# Substitutions in a nanobody directed at a PadR-domain protein

The nanobody covered a mostly helical surface of its target, a transcription regulator PadR N-terminal domain-containing protein from Bacillota. One helix supplied most of the site, presenting a tryptophan and two glutamates among small and aliphatic side chains. A second helix, a strand and the N-terminal loop completed it.

Target sequence: MSRANSLQTEQLTDSAYYILLALIVPRHGYAIMKYIEELTDGEVKIGPATLYTLIKKMQKTGYILLNEDDDDRRKTYQLTAKGEWVITAEIERRLRMARHGNAALHQSKEEASHEKE

Starting nanobody: QVQLQESGGGLEQAGDSLRLSCAASGLTFDIYGAGWFRQAPGKEREFVAYIMGILGSTYYTNSVKGRFTISRDNAKNTVYLQMNSLKPEDTAVYYCARKKRASRDLSPSTFDYWGQGTQVTVSS

Computed backbone of the complex, before any changes:
Amino acid sequence: MSRANSLQTEQLTDSAYYILLALIVPRHGYAIMKYIEELTDGEVKIGPATLYTLIKKMQKTGYILLNEDDDDRRKTYQLTAKGEWVITAEIERRLRMARHGNAALHQSKEEASHEKE
Amino acid sequence: QVQLQESGGGLEQAGDSLRLSCAASGLTFDIYGAGWFRQAPGKEREFVAYIMGILGSTYYTNSVKGRFTISRDNAKNTVYLQMNSLKPEDTAVYYCARKKRASRDLSPSTFDYWGQGTQVTVSS
């Protein structure tokens, strides 16, 4: 049986999620770490060892690639089309989770208010 | 309230070019991809082209590769289909739609907020 449709949306760890977010624009490793720290006001910090490990994994899975068109000494990474699918799915999933939380909160407030009548 | 509105259809001769537009209101294409589909009389609605929302990766059905180009303008909240080297078999009503969820399945069932369609007719 063919696996032509086996490419599925995967859930990401928070670290992988932020690394892929940082690569919506091509960046080298230092810039990735700096972007994430600034984006999250220091809430998320990814050290070089964790970054490099995850980059290698994401290259192997085909989510990112090294930009070979530059003669620059820096390694610049960017998302592939597969990586775009993955980060799109994960952003969508996290937005839905937030909407579910807000809906649940509003239901709780309405139930409490209805009792006072 | 989400609405998609196609425009730009018309009557063309084989070999001509035409550009379709799909303007969105009540939604953005920031993370949600958009696609073009077409339906000829007596046939099912078929996939033509898709553009992803974040980086704009594009996908095309084989019969239009090299002739059609999908693009977007986020400032205008509009998606385009540039159709070059038109053929009589491109005659159809063209619909734009938004992707429901991130999925590599590009069948019509994975899209929503369909526009009303714009007619493209290509004569020999």

All structures and effects on binding were computed, so they are at best plausible estimates and not measurements. Residues are numbered sequentially along each chain, not by an antibody scheme.

In the starting model, the binder's CDR2 formed hydrogen bonds around target Glu84, CDR2 and CDR3 flanked target Trp85, and CDR1 reached target Ile91 and Glu92. All substitutions were made in the binder, and each variant was compared with its parent, the best design up to that point.

## 1. Y32F/Y50F/S57K

In the parent, binder Tyr32 lay against target Glu92 and Tyr50 against target Trp85, while Ser57 hydrogen-bonded to target Glu84 through backbone and side chain. The variant ranked worse.

Phe50 kept its contact, Phe32 only grazed the target, and Lys57 formed a salt bridge with target Glu84 in place of the serine's bonds. The nanobody shifted, and binder Ile54 lost both target Ile24 and its backbone bond to Glu84. A long lysine may have fitted this network poorly, although its effect was not isolated.

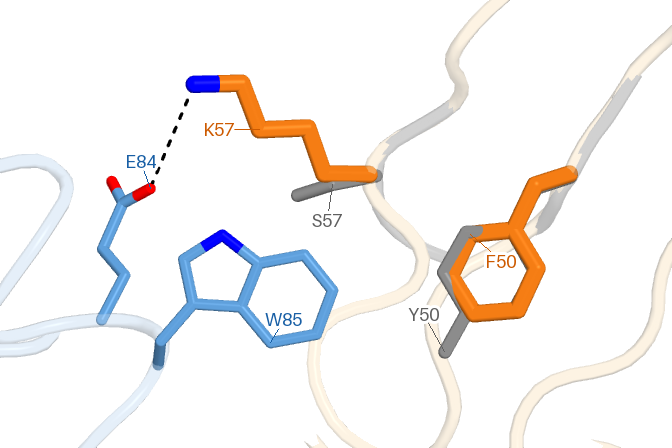
S57K and Y50F, with old side chains in gray, new ones in orange, and target Glu84 and Trp85 in blue. Dashes in these pictures mark polar contacts in a single prediction; the description keeps to bonds found in a majority of the models.

## 2. M52R/R104E

Binder Met52 rested on target Glu84 and Trp85, and binder Arg104 on target Leu7 and Trp85. Predicted affinity was far lower with these substitutions, and the nanobody could not be placed reliably. Burying a charge where methionine had packed was a plausible cause, though the charge reversal at 104 could also have contributed.

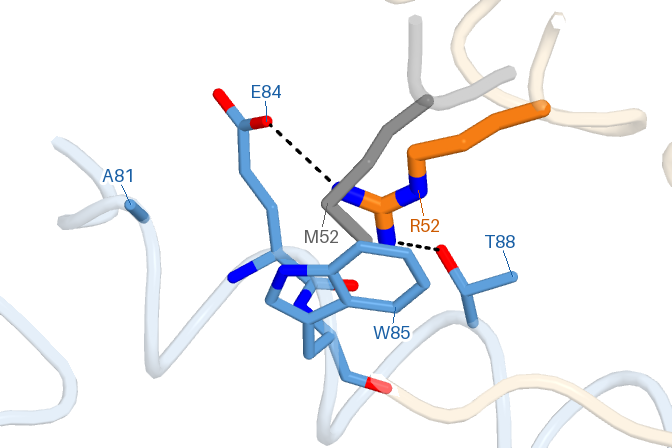
M52R with target Ala81, Glu84, Trp85 and Thr88.

## 3. L55P

Binder Leu55 contacted target Ile24, Leu79 and Glu84, and its backbone hydrogen-bonded to that glutamate. Proline alone caused a large predicted loss, leaving no dependable model of the complex. Because proline lacks an amide hydrogen and restricts the backbone, it probably removed the bond and distorted the loop.

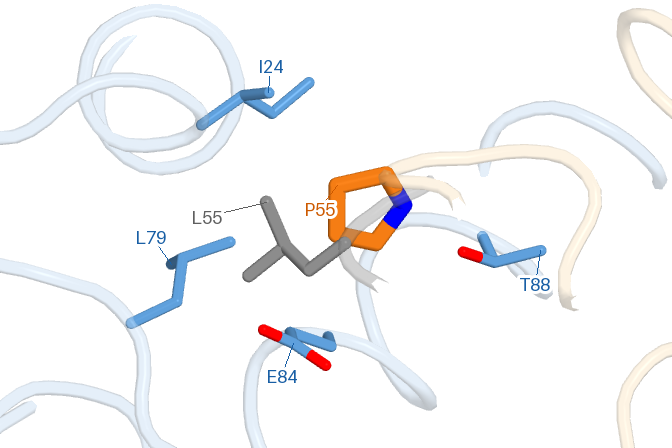
L55P with target Ile24, Leu79, Glu84 and Thr88.

## 4. Y32E/L55H

These substitutions replaced binder Tyr32, which touched target Glu92, and binder Leu55, which covered target Ile24 and Leu79. The variant ranked far worse, and its binding mode was unresolved. Glutamate may have been repelled by Glu92, and polar histidine may have matched the aliphatic patch poorly.

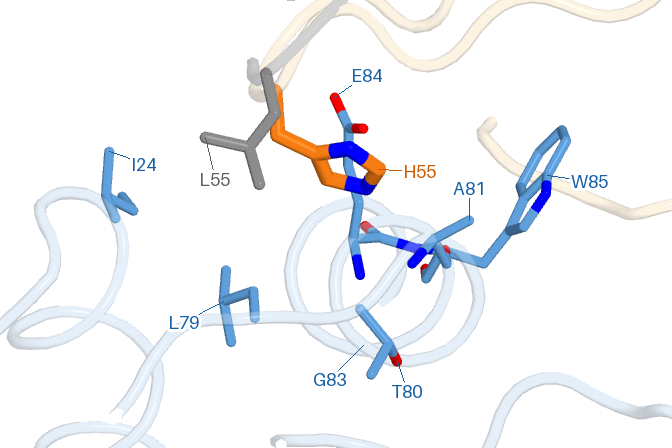
L55H overlaid on the parent's pose, with target Ile24, Leu79 and Glu84.

## 5. I31L/S103N/R104E

Binder Ile31 touched target Ile91, Ser103 brushed target Trp85, and Arg104 lay against target Leu7 and Trp85. The combination was expected to reduce affinity.

In a shifted pose, Leu31 met target Leu95 and Arg99, Asn103 stayed peripheral, and Glu104 kept only Trp85. Binder Tyr32 lost target Glu92, and binder Ile54 lost target Ile24 and its bond to Glu84. This displacement probably mattered, but could not be assigned to one substitution.

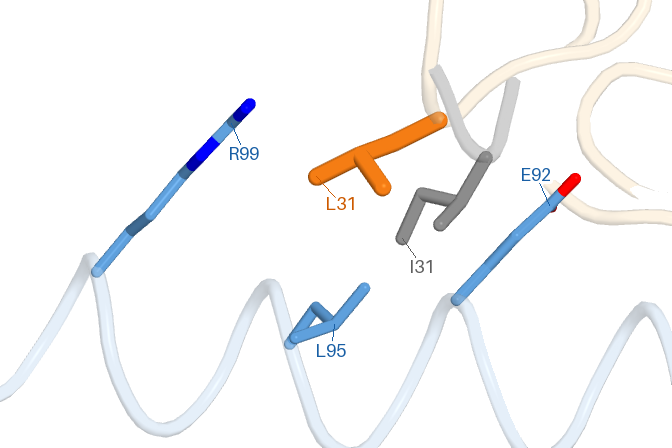
I31L with target Glu92, Leu95 and Arg99, the parent overlaid on the new pose.

## 6. Y50L

Binder Tyr50 sat against target Trp85. With leucine in its place, predicted affinity was lower. Leu50 still reached Trp85, and contacts even appeared between binder Tyr32 and target Thr88 and between binder Lys99 and Trp85. The contacts thus did not explain the loss, although an aromatic ring may have complemented the indole better.

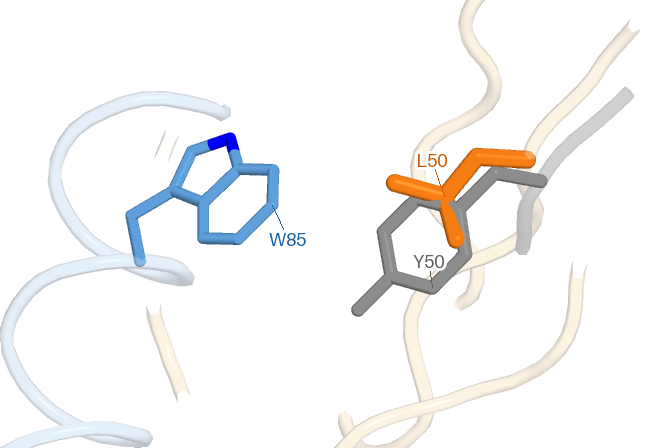
Y50L beside target Trp85.

## 7. I31L/D112A

Binder Ile31 contacted target Ile91, whereas binder Asp112 had no persistent partner on the target. The pair gave a predicted gain and became the parent.

Leu31 touched target Thr88 as well as Ile91, while Ala112 still made no stable contact. Binder Ser57 gained target Ala81, and binder Arg101 formed a salt bridge with target Glu92. Leucine may have fitted the helix better, or removing the aspartate may have freed CDR3. Since I31L also occurred in variant 5, it did not guarantee a gain.

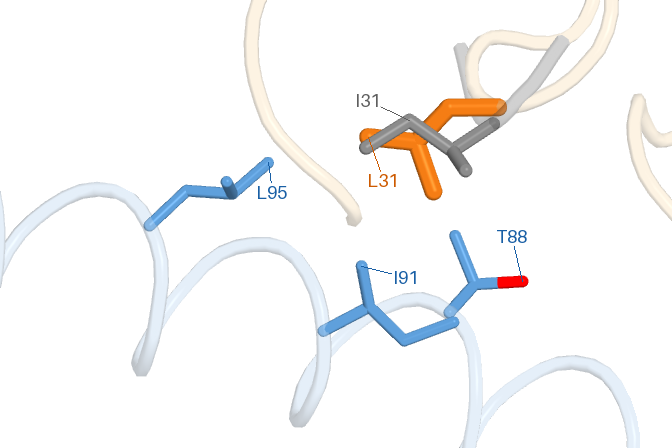
I31L with target Thr88, Ile91 and Leu95.

## 8. L55R/Y59M/K99M

Binder Leu55 covered target Ile24, Leu79 and Glu84. Binder Tyr59 both packed against and hydrogen-bonded to target Trp85, which binder Lys99 only skimmed. The variant ranked worse.

Arg55 kept Leu79 and Glu84, including the backbone bond, but lost Ile24, and neither methionine held a lasting contact. Reduced nonpolar coverage and the missing tyrosine bond were both likely costs.

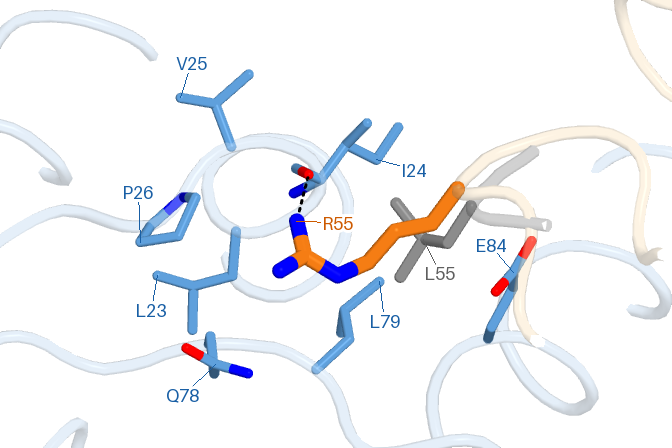
L55R with target Ile24, Leu79, Glu84 and their neighbours.

## 9. I54L/R104Y

Binder Ile54 touched target Ile24, Glu84 and Thr88, with a backbone bond to Glu84, and binder Arg104 touched target Trp85. The result was a predicted loss.

Leu54 retained everything except Thr88, and Tyr104 remained on Trp85 without adding a partner. The β-branched isoleucine may have filled the space beside Thr88 better, though the tyrosine could equally have been responsible.

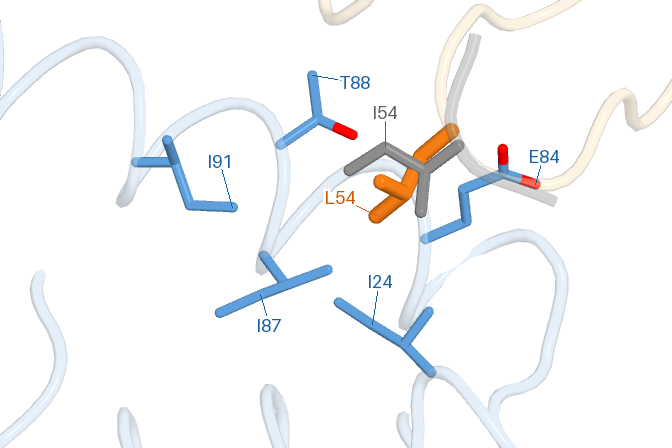
I54L with target Ile24, Glu84, Ile87, Thr88 and Ile91.

## 10. Y50I/I54E/K100N

Binder Tyr50 flanked target Trp85, Ile54 sat among target Ile24, Glu84 and Thr88, and Lys100 grazed target Glu92. Predicted affinity was much lower, and no credible pose emerged. Glu54 would have placed a carboxylate beside both a nonpolar residue and another carboxylate, perhaps compounding the removal of the ring at 50.

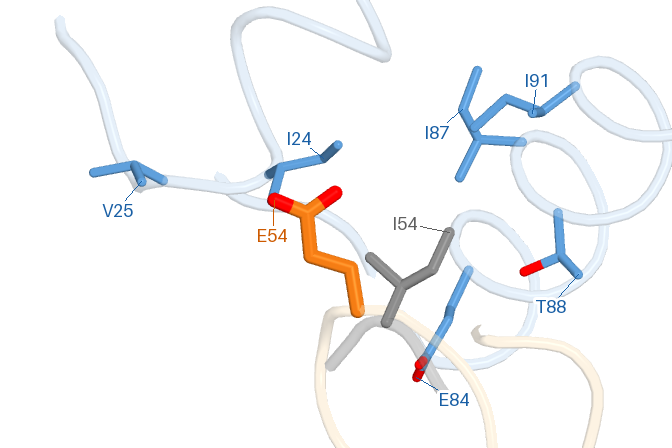
I54E overlaid on the parent's pose, with target Ile24, Glu84 and Thr88.

## 11. M52P/G53K

Binder Met52 spanned target Glu84 and Trp85, and the adjacent Gly53 lightly touched Glu84. This pair was expected to reduce affinity greatly, and the docking became uncertain. Introducing proline while removing a flexible glycine probably disfavoured the CDR2 shape that enclosed Glu84.

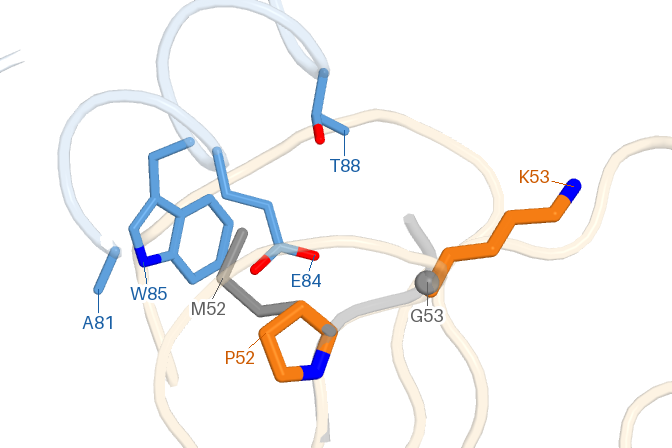
M52P/G53K overlaid on the parent's pose, with target Ala81, Glu84, Trp85 and Thr88.

## 12. K100R/R104P/L106F

In the binder's CDR3, Lys100 skimmed target Glu92, Arg104 rested on target Trp85, and Leu106 had no regular contact. The variant ranked better, and all three substitutions were carried forward.

Pro104 contacted target Leu7 and Trp85, and binder Phe106, Lys99 and Ala102 also closed around Trp85. Arg100 made no lasting contact. Binder Arg101 exchanged its salt bridge for packing against target Arg96, and binder Ser57 lost target Ala81. Fuller burial of the tryptophan probably outweighed these losses, though no single substitution could be credited.

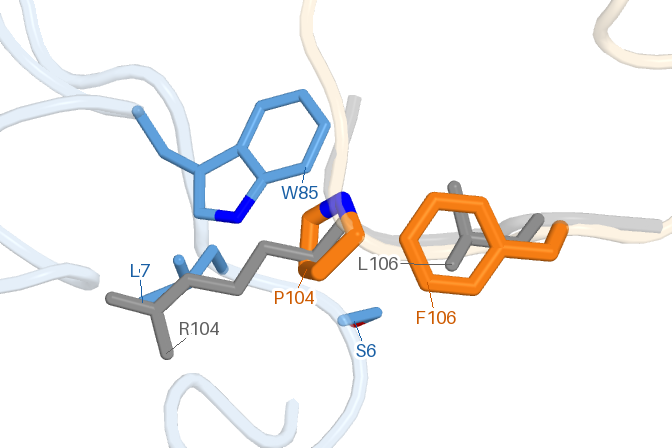
R104P and L106F with target Ser6, Leu7 and Trp85, the parent overlaid on the new pose.

## 13. M52R/P104E

Binder Met52 lay on target Glu84 and Trp85, and binder Pro104 on target Leu7 and Trp85. A large predicted loss followed, with no reliable placement. The same residues had been introduced in variant 2, again suggesting that this pair of charges was poorly tolerated around the tryptophan.

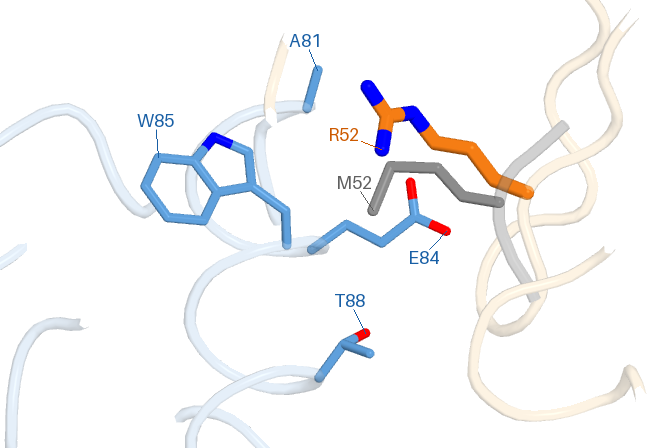
M52R with target Ala81, Glu84, Trp85 and Thr88.

## 14. Y32D/Y50D

Binder Tyr32 and Tyr50 contacted target Glu92 and Trp85, respectively. With aspartate at both positions, the design ranked far worse and had no well-defined orientation. Asp32 probably faced repulsion from Glu92, while Asp50 offered the indole little nonpolar surface.

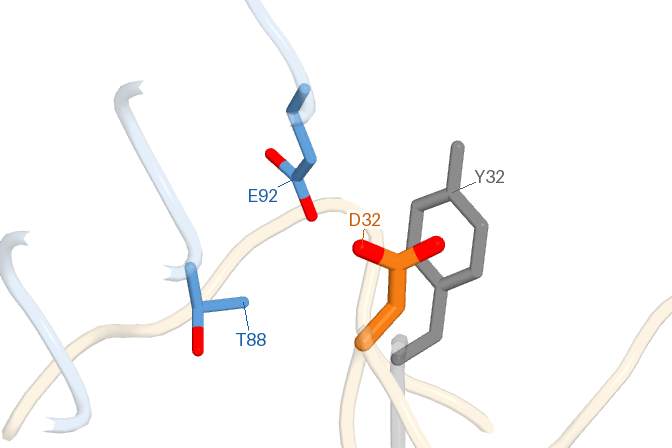
Y32D overlaid on the parent's pose, with target Thr88 and Glu92.

## 15. S57R/P104I

Binder Ser57 hydrogen-bonded to target Glu84, and binder Pro104 bridged target Leu7 and Trp85. Predicted affinity was lower.

Arg57 formed a salt bridge with Glu84, bonded to the backbone of target Leu79 and touched target Thr80 and Ala81. However, Ile104 lost Leu7, and backbone bonds disappeared from binder Ile54 and Gly56 to Glu84 and from binder Ala102 to target Glu92. As in variant 1, a new salt bridge apparently did not compensate for lost backbone bonding.

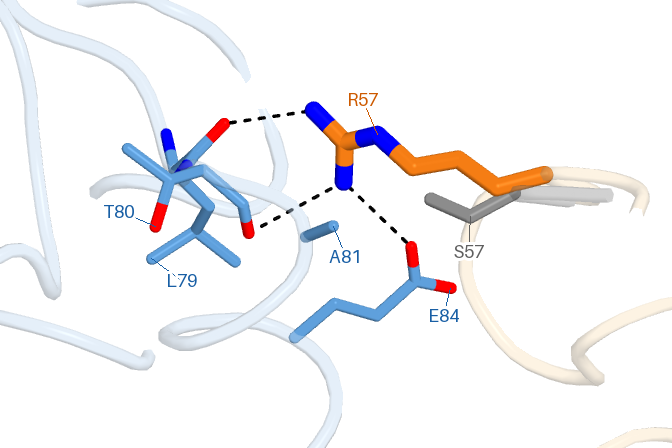
S57R with target Leu79, Thr80, Ala81 and Glu84.

## 16. Y32L

Binder Tyr32 lay against target Glu92. Leucine at this position was expected to enhance affinity, and the variant became the parent.

Leu32 kept the contact, and binder Arg101 regained its salt bridge with Glu92. The smaller, uncharged side chain may have left room for the arginine to approach while preserving the packing.

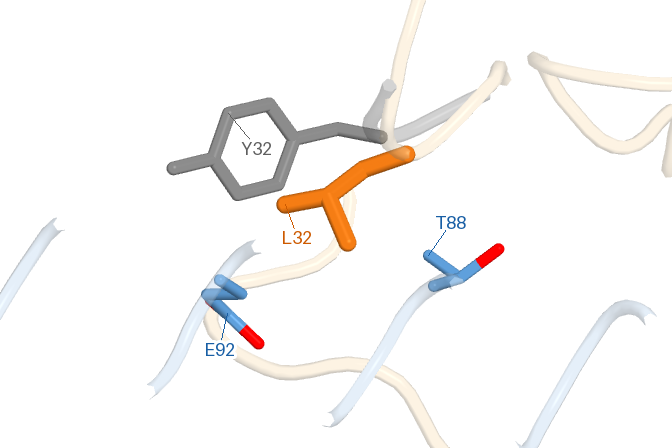
Y32L with target Thr88 and Glu92.

## 17. I54T/S57I/R101A

Binder Ile54 touched target Ile24 and Thr88, Ser57 hydrogen-bonded to target Glu84, and Arg101 paired with target Glu92 while lying against the like-charged target Arg96. The variant ranked far worse and could not be docked convincingly. Giving up nonpolar bulk, the serine hydroxyl and the salt bridge together probably weakened several parts of the modelled interface.

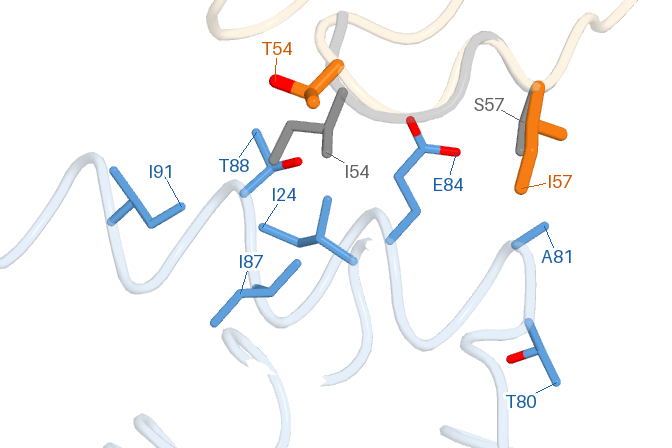
I54T and S57I overlaid on the parent's pose, with target Ile24, Ala81, Glu84 and Thr88.

## 18. M52Y/G56N

Binder Met52 contacted target Glu84 and Trp85, and the backbone of binder Gly56 bonded to Glu84. The predicted loss was large.

Both new residues preserved those interactions. However, target Trp85 lost its packing with binder Tyr50 and its hydrogen bond with binder Tyr59, and binder Leu32 moved from target Glu92 to Thr88. Bulky Tyr52 may have displaced its neighbours, although strain from replacing the glycine was also possible.

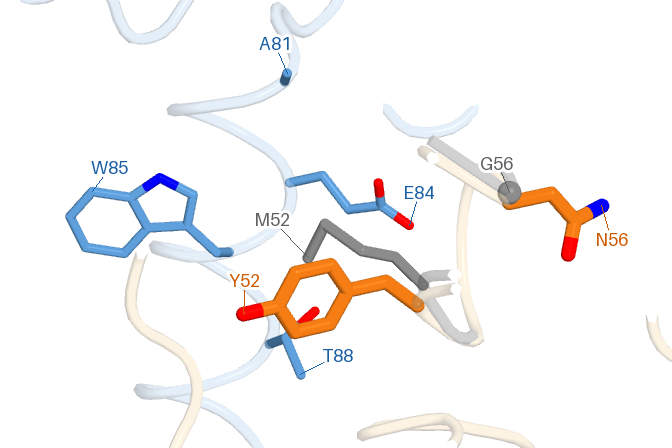
M52Y/G56N with target Ala81, Glu84, Trp85 and Thr88.

## The design and its interface

The best design was variant 16, which carried I31L/Y32L/K100R/R104P/L106F/D112A. It ranked far better than the starting nanobody, and its interface was predicted with moderate confidence.

Final sequence: QVQLQESGGGLEQAGDSLRLSCAASGLTFDLLGAGWFRQAPGKEREFVAYIMGILGSTYYTNSVKGRFTISRDNAKNTVYLQMNSLKPEDTAVYYCARKRRASPDFSPSTFAYWGQGTQVTVSS

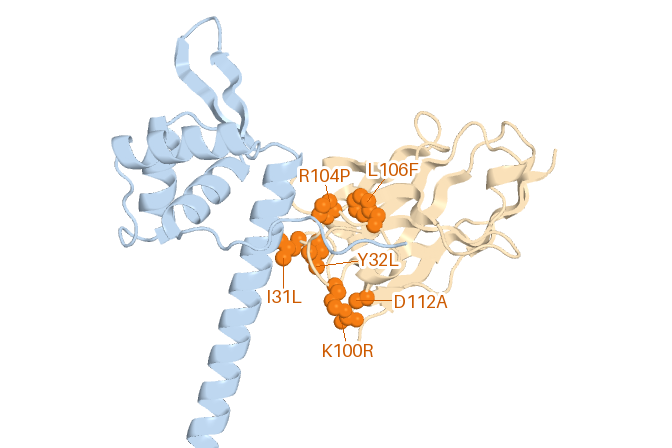
The final complex, with the target in pale blue, the binder in pale orange and side chains that differ from the start as orange spheres.

The predictions favored a binder that surrounded target Glu84 with hydrogen bonds, supplied by the backbone of binder residues 54 to 56 and a small serine at 57. Aliphatic Ile54 and Leu55 on the same loop covered target Ile24, Leu79 and Thr88.

Around target Trp85, they favored a largely nonpolar enclosure: binder tyrosines at 50 and 59, flexible methionine at 52, alanine at 102, and proline at 104 together with phenylalanine at 106. Near target Ile91 and Glu92, the preferred arrangement had binder leucines at 31 and 32, with binder Arg101 pairing with the glutamate.

The features to avoid, mostly inferred from combined substitutions, were proline at binder positions 52 or 55, arginine or tyrosine at 52, polar or charged residues at 54 and 55, and acidic residues at 32, 50 or 104. Long basic side chains at 57 were also disfavored, since their salt bridges came with the loss of backbone hydrogen bonding to target Glu84.